Interviewer: The target is thioredoxin from Carnobacteriaceae: MKKITKLLTIFSFFLILAACQQNHQVSQAIQEINIEQVDTLPENSIVLFGKASCSACQKAKPILETVLKQENKTMYYLNFDKYTDDKYADKVSDILSTYNFSSVPTVVKIAGNHTAKETLKPSDLKQENITEVFKTFIK

The starting nanobody, numbered sequentially along its chain, is: QVQLVESGGGLVQPGRSLRLSCAASGYNFSNSEVAWYRQAPGKQRELVASIDNDGSTNYADSVKGRFTISRDNGKNTVYLQMNSLKPEDTAVYYCNVGIFDYWGQGTQVTVSS

Folding the sequences together gives this model.
């Protein structure tokens, strides 16, 4: 009886852990990340570089989220408004250089060498056909 | 400490030219979009011109063909050449690095007879 009870407890514990991990991946079309996580993202990850205070970002982000939900895809979001302290200046500059952009909103598809293989610039994200542009981008 | 310092403003007659400078210290401009904004009394601050890291530029319709933004990364400085100035260009002009929300103190431009 004690051995059976211990096995059931261990099995239940593993099921709880698996469910928690799946919820984080499935339930969020846009997953905000911190600045240190950018360099850990796998190839083909889609990243929105933005600022919550930027009006172009505020207009674009909900449209992108709708497309992601329709296509059952996820995107990461780095909010530069959280990193305006001077201590982040070098790290932010490194991200701009590494992924080759200078302004927001910018969407990047990550390459295997931690660069951008595809990019949507702010001008791409202002177009009236932004839904179709982004659907093509995330394929 | 990151600082942006604007200079080159002044009082000029309509049709004349001014060149504004924005010098940065404590931050290297070369990787960032830098912009000029202006604010007239009682009005909202508006974008005038921007220049990105590859030299691509953008201009407000009201200044296209008259104003030119440029950068000298060796001097960590961005310029605004303002030609054919009009009274409606009268404002305080601000330099901005939008990624960090860094702003200078502003420089006054007054275009008046």
């Amino acid at each position: 009886m004690k051995k059976i009870t211990k096995l059931l407890t261990i099995f239940s514990f593993f099921l709880i852990l698996a469910a928690c991990q799946q919820n984080h991946q499935v339930s969020q079309a846009i997953q905000e990340i911190n600045i240190e996580q950018v360099d850990t993202l796998p190839e083909n990850s889609i990243v929105l570089f933005g600022k919550a205070s930027c009006s172009a970002c505020q207009k674009a982000k909900p449209i992108l989220e709708t497309v992601l939900k329709q296509e059952n895809k996820t995107m990461y979001y780095l909010n530069f408004d959280k990193y305006t302290d001077d201590k982040y200046a070098d790290k932010v500059s490194d991200i701009l250089s590494t992924y080759n952009f200078s302004s927001v909103p910018t969407v990047v598809k990550i390459a295997g060498n931690h660069t951008a293989k595809e990019t949507l610039k702010p001008s791409d994200l202002k177009q009236e056909n932004i839904t179709e542009v982004f659907k093509t981008f995330i394929k | 400490q990151v600082q942006l310092v604007e200079s080159g403003g002044g009082l000029v007659q309509p049709g004349r030219s001014l060149r504004l400078s924005c010098a940065a210290s404590g931050y290297n401009f070369s990787n960032s979009e830098v912009a000029w904004y202006r604010q007239a009394p009682g009005k909202q601050r508006e974008l005038v011109a921007s220049i990105d890291n590859d030299g691509s530029t953008n201009y407000a319709d009201s200044v296209k063909g008259r104003f030119t933004i440029s950068r000298d990364n060796g001097k960590n400085t961005v310029y605004l050449q303002m030609n054919s100035l009009k009274p409606e260009d009268t404002a305080v002009y601000y330099c901005n690095v939008g990624i960090f929300d860094y702003w200078g103190q502003g420089t006054q431009v007054t275009v008046s007879s």

Designer: Every structure here is computed, and each change in binding reflects how a model judges that variant's interface, not a measurement.

Interviewer: Is the D101S variant predicted to bind less well than the starting design?

Designer: Yes, far less well. The binder's D101, in CDR3, only grazes target K51, yet with serine the model finds no reliable binding arrangement. Losing a negative charge near that lysine may matter, but so slight a contact hardly explains the drop.

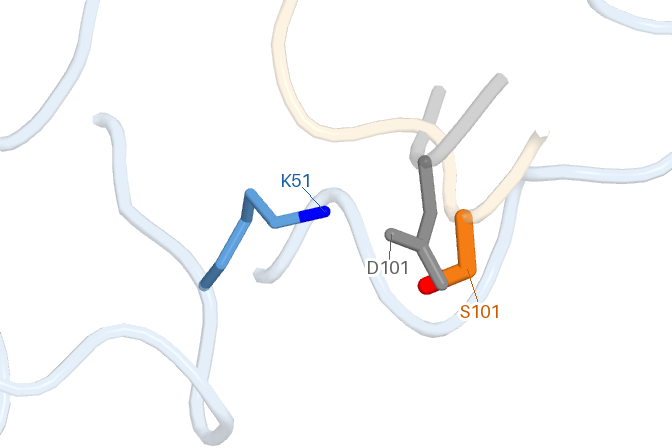
D101S overlaid on the baseline pose near target K51, with the old side chain gray, the new one orange and target residues blue. Each close-up shows one of several predicted models, with close polar atoms joined by dashes; the text goes by what most predictions agree on, which may be fewer bonds.

Interviewer: What is the predicted impact of E33H with N53Y?

Designer: Binding strength falls sharply. The binder's E33, in CDR1, pairs backbone to backbone with target S102 and rests against S102 and S103. Its N53, in CDR2, also hydrogen-bonds to S102. The double mutant has no dependable pose. Two rings may crowd this serine loop, though I can't separate their effects.

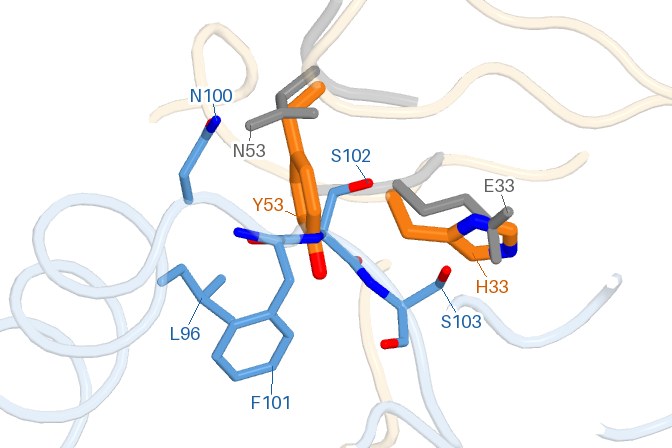
E33H and N53Y overlaid on the baseline pose, beside target L96 and N100 through S103.

Interviewer: Is F100Y expected to bind worse?

Designer: Yes, worse. The binder's F100, in CDR3, lies against A89 and V92 on a target helix, and with tyrosine the placement becomes uncertain. The added hydroxyl probably suits that nonpolar patch poorly.

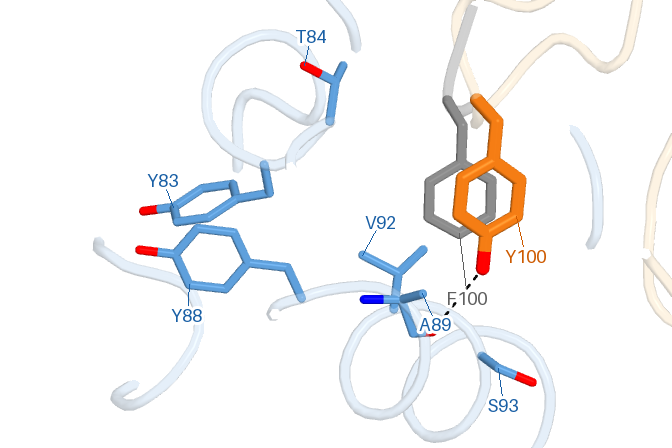
F100Y near target T84, Y88, A89, V92 and S93.

Interviewer: G98P: keep or toss, going by the prediction?

Designer: Keep; predicted binding improves, making this the baseline. Either residue at this CDR3 position makes a backbone hydrogen bond to target K51. The binder's F100 gains contact with target L96, while its N31 loses that contact and its I99 loses a backbone bond to K51. Proline restricts the backbone, so it may hold the loop in a useful shape.

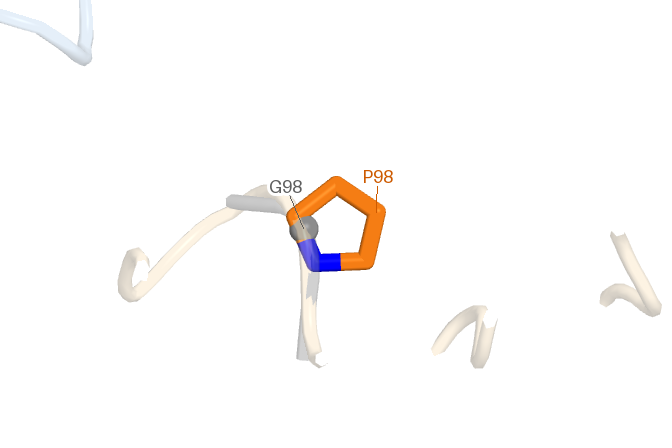
G98P, with no target residue close enough to be drawn.

Interviewer: I99K: good idea or bad idea for binding?

Designer: Bad idea; predicted affinity plunges. The binder's I99, in CDR3, nestles against target F80 and L96, whereas the lysine variant yields no convincing complex. Burying a charge among those hydrophobic side chains is likely costly.

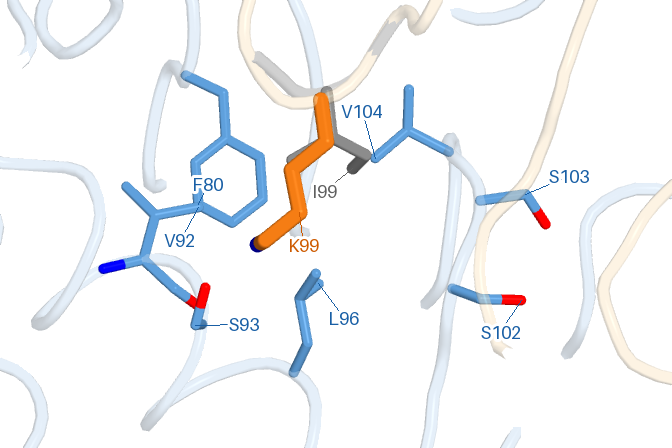
I99K overlaid on the baseline pose, among target F80, V92, L96 and V104.

Interviewer: Does I99V with D101N bind less well than the baseline in the model?

Designer: Yes, less well. Valine still touches target F80 and L96, and asparagine brushes target K51 and T84 just as aspartate does. The contacts don't explain the loss. One mutation removes a methyl group and the other a charge, and either could matter.

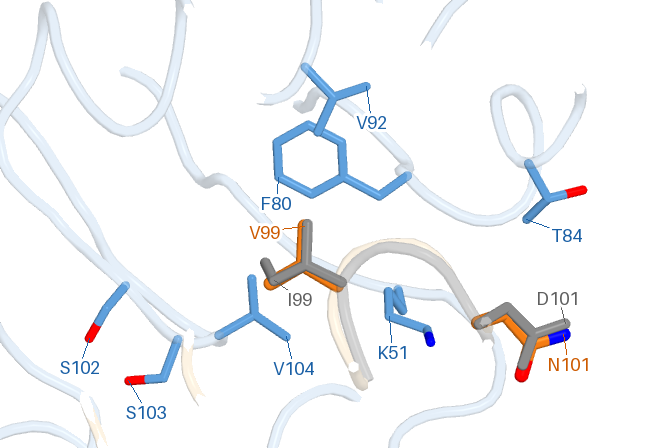
I99V and D101N near target K51, F80, T84 and V92.

Interviewer: How does P98Y affect predicted binding strength?

Designer: It decreases. Tyrosine keeps the backbone bond to target K51 and reaches target S103 and V104, while the binder's V2 and Y27 pick up target D86 and A89. But binder E33 loses target S103, F100 loses L96, and D54 loses its salt bridge to K121. The ring seems to shift the binder into a less favorable fit.

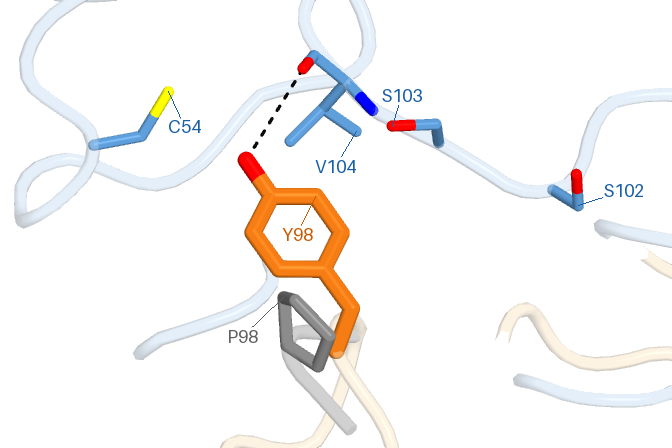
P98Y near target C54, S102, S103 and V104.

Interviewer: Is I99Q going to bind worse, according to the model?

Designer: Yes, much worse. Isoleucine's packing against target F80 and L96 gives way to no trustworthy pose. Glutamine is neutral, so this patch appears to resist polar groups even without a charge.

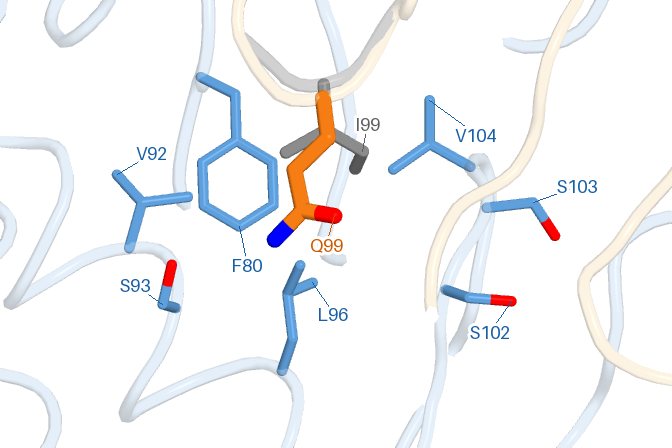
I99Q overlaid on the baseline pose, among target F80, V92, L96 and V104.

Interviewer: N53L: keep or toss?

Designer: Toss; predicted binding worsens greatly. The binder's N53 both touches and hydrogen-bonds to target S102, and with leucine the model cannot settle on a complex. Leucine is similar in size but has no polar group, which suggests the amide matters.

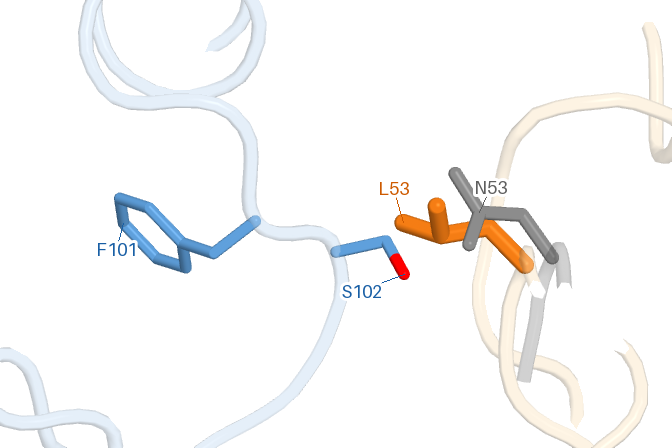
N53L overlaid on the baseline pose, beside target F101 and S102.

Interviewer: Is I99L a good idea or a bad one?

Designer: A bad one; computed binding drops steeply. Leucine is about as hydrophobic as isoleucine, yet no reliable pose replaces the packing on target F80 and L96. It branches one carbon farther from the backbone, so shape apparently counts here too.

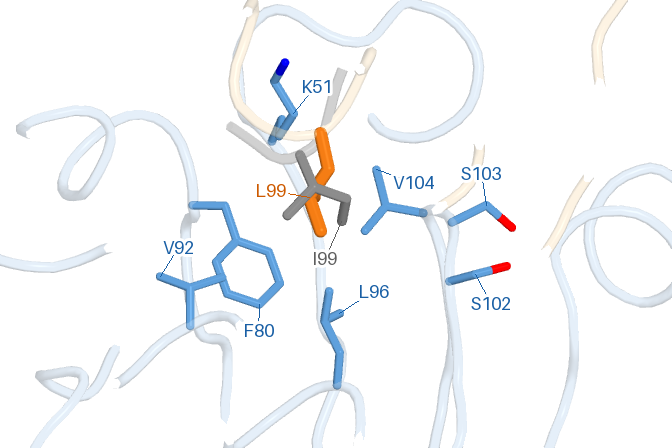
I99L among target F80, V92, L96 and V104.

Interviewer: Is the E33D variant predicted to bind less well?

Designer: Yes, less well. Aspartate retains the backbone pairing with target S102 and the packing on S102 and S103, and adds a hydrogen bond to S102. Elsewhere, binder N31 gains target S97 while binder F100 loses target L96. The shorter side chain may pull the interface slightly out of place, but the contacts give no clear cause.

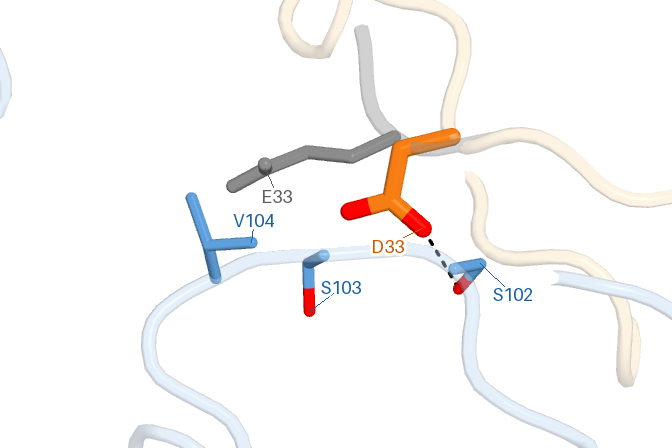
E33D beside target S102, S103 and V104.

Interviewer: What impact is P98L expected to have?

Designer: Predicted binding strength decreases greatly. The baseline has proline's backbone bonded to target K51, while the leucine variant has no credible pose. That fits a role for proline in shaping CDR3. Size alone can't explain it, since the larger tyrosine does less harm.

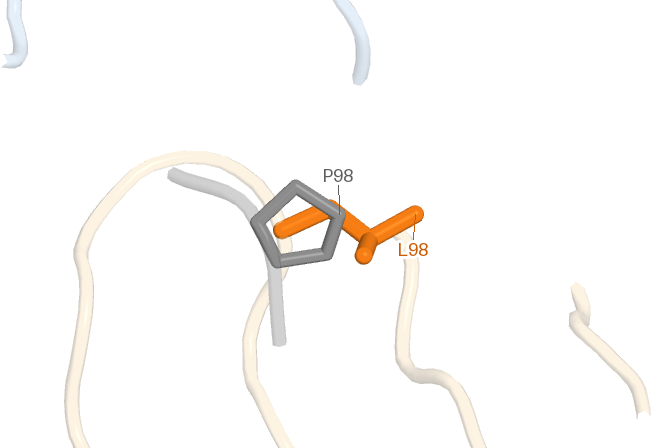
P98L, with no target residue near enough to be drawn.

Interviewer: Is Y27T with D52H expected to bind worse?

Designer: No, better, and both mutations join the baseline. In CDR1, Y27 has no consistent contact, whereas threonine touches target A89 and hydrogen-bonds to D90. In CDR2, D52 bonds to target S102 and S103, and histidine keeps only S102.

The binder's V2 gains packing and a backbone bond with target D86, and its N28 a backbone bond with target S93. Binder D54 loses its salt bridge to K121, and F100 loses target L96. The binder may sit better along the helix, but this round can't credit either mutation alone.

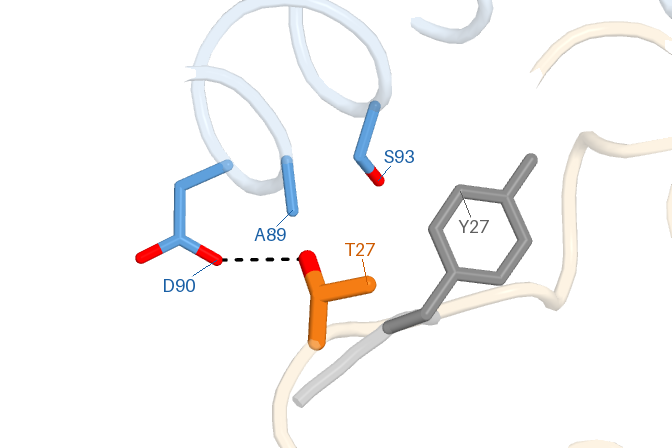
Y27T near target A89, D90 and S93, with the earlier binder overlaid on the new pose.

Interviewer: Keep or toss N53S?

Designer: Toss; modelled binding is far weaker. In this baseline, binder N53 hydrogen-bonds to target N100 and S102 and rests against S102. Serine keeps only the backbone bond to S102. Together with leucine, this suggests the position needs both polarity and asparagine's reach.

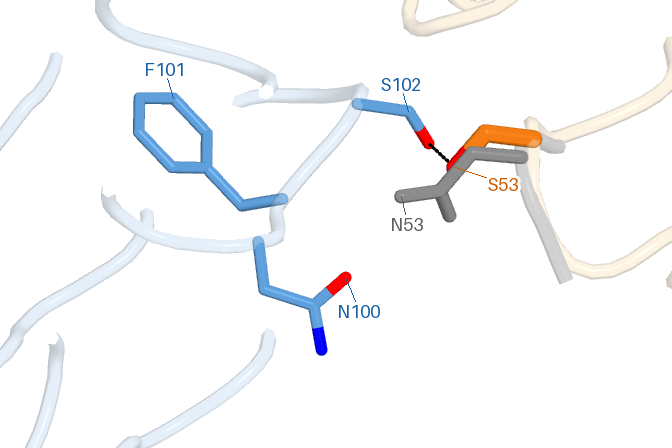
N53S beside target N100, F101 and S102.

Interviewer: Y102L: good idea or bad?

Designer: Good idea; predicted affinity rises, and the baseline now carries it. The binder's Y102, at the end of CDR3, hydrogen-bonds to target D86, while leucine makes no lasting target contact. That doesn't explain the gain, although it suggests the bond is dispensable.

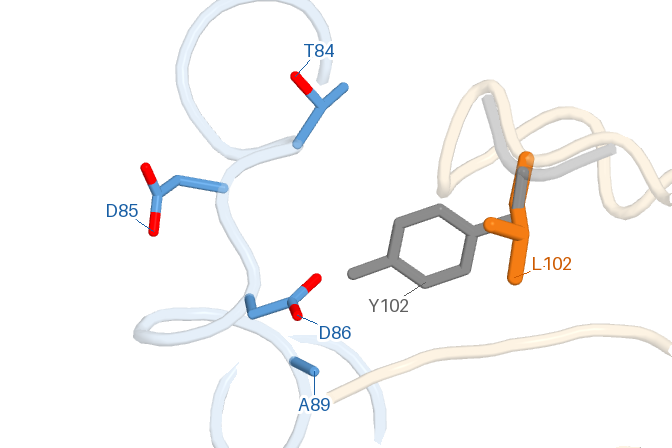
Y102L near target T84, D85, D86 and A89.

Interviewer: Does the model have S32A binding less well?

Designer: No, about as well, so the baseline stays. Serine and alanine at this CDR1 position both just skim target L96 and S102. Binder N53 loses its backbone bond to S102 at no evident cost. The hydroxyl at 32 seems to contribute little.

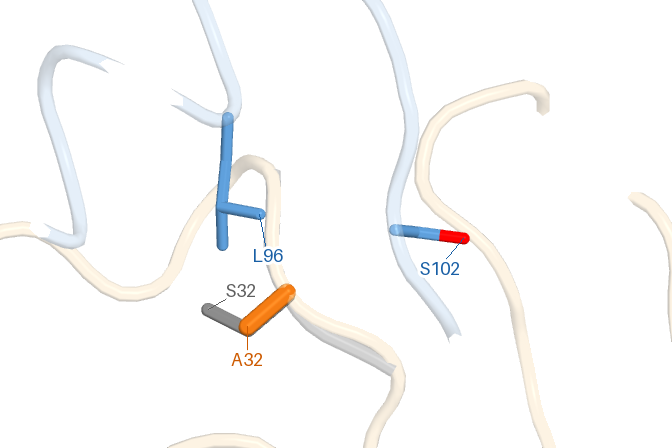
S32A near target L96 and S102.

Interviewer: What is the computed effect of T27I with I99V?

Designer: Binding strength drops a great deal. Isoleucine at 27 loses the bond to target D90 and only grazes A89. In this baseline, binder I99 reaches target F80, L96, S103 and V104, but valine keeps just the first two. Binder N31 also loses target L96. Both pairs containing I99V fare worse, which casts suspicion on valine without isolating it.

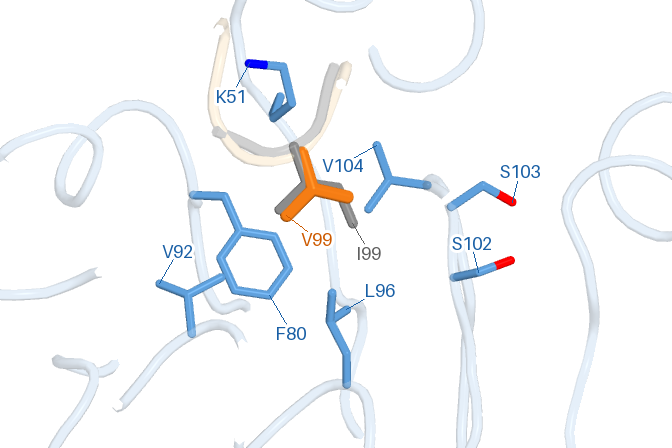
I99V near target F80, L96, S103 and V104.

Interviewer: Is T27Y predicted to bind worse?

Designer: No, about equally, and threonine stays. Tyrosine gives up the bond to target D90 but lies against A89 and V92, while binder F100 gains target T84 and Y88. Packing may compensate for the lost bond. This also hints that D52H matters in the earlier paired gain, though Y102L now changes the background.

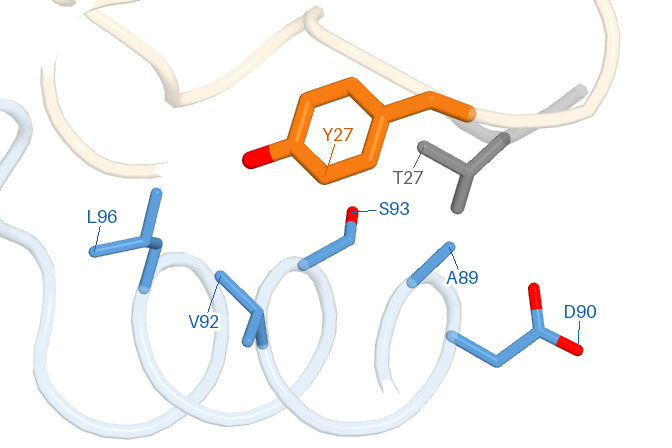
T27Y near target A89, D90, V92, S93 and L96.

Interviewer: Which design comes out best overall?

Designer: The one carrying Y27T, D52H, G98P and Y102L. It is predicted to bind far better than the starting design, with a confidently modelled interface.

Its sequence is: QVQLVESGGGLVQPGRSLRLSCAASGTNFSNSEVAWYRQAPGKQRELVASIHNDGSTNYADSVKGRFTISRDNGKNTVYLQMNSLKPEDTAVYYCNVPIFDLWGQGTQVTVSS

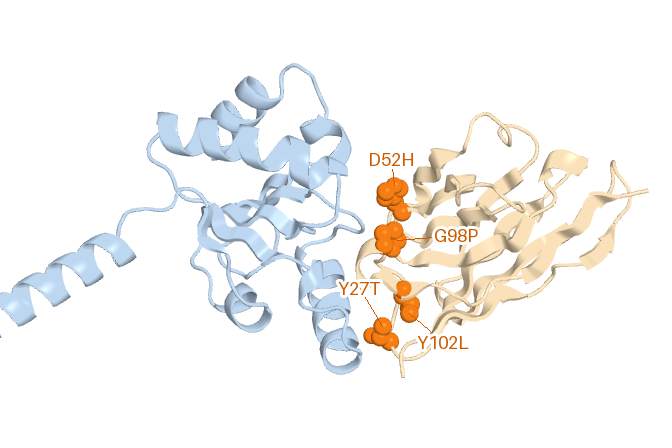
The whole final complex, with the target pale blue, the binder pale orange and the side chains that differ from the start as orange spheres.

Interviewer: So what does this target want from a binder?

Designer: The predictions favor a closely fitted hydrophobic center. That means isoleucine at binder 99, against target F80, L96, S103 and V104, and phenylalanine at binder 100, against target A89, V92 and S93. Proline is preferred at 98, probably for loop shape, with its backbone bonded to target K51.

Around target S102, they favor polar partners of the right length: the binder's E33 and N53, accompanied by H52. Along the target's D86 to S97 stretch, binder V2, T27, N28 and N31 add contacts. Binder position 27 accepts threonine or tyrosine, 32 accepts serine or alanine, and 102 does better with leucine than tyrosine. D101 is worth retaining despite its faint contact.

They disfavor charged, polar or differently branched side chains at binder 99, an added hydroxyl at 100, leucine or tyrosine at 98, a shorter acid at 33, and loss of the amide at 53. Extra contacts alone are a poor guide, since a variant can gain a hydrogen bond and still be predicted to bind worse.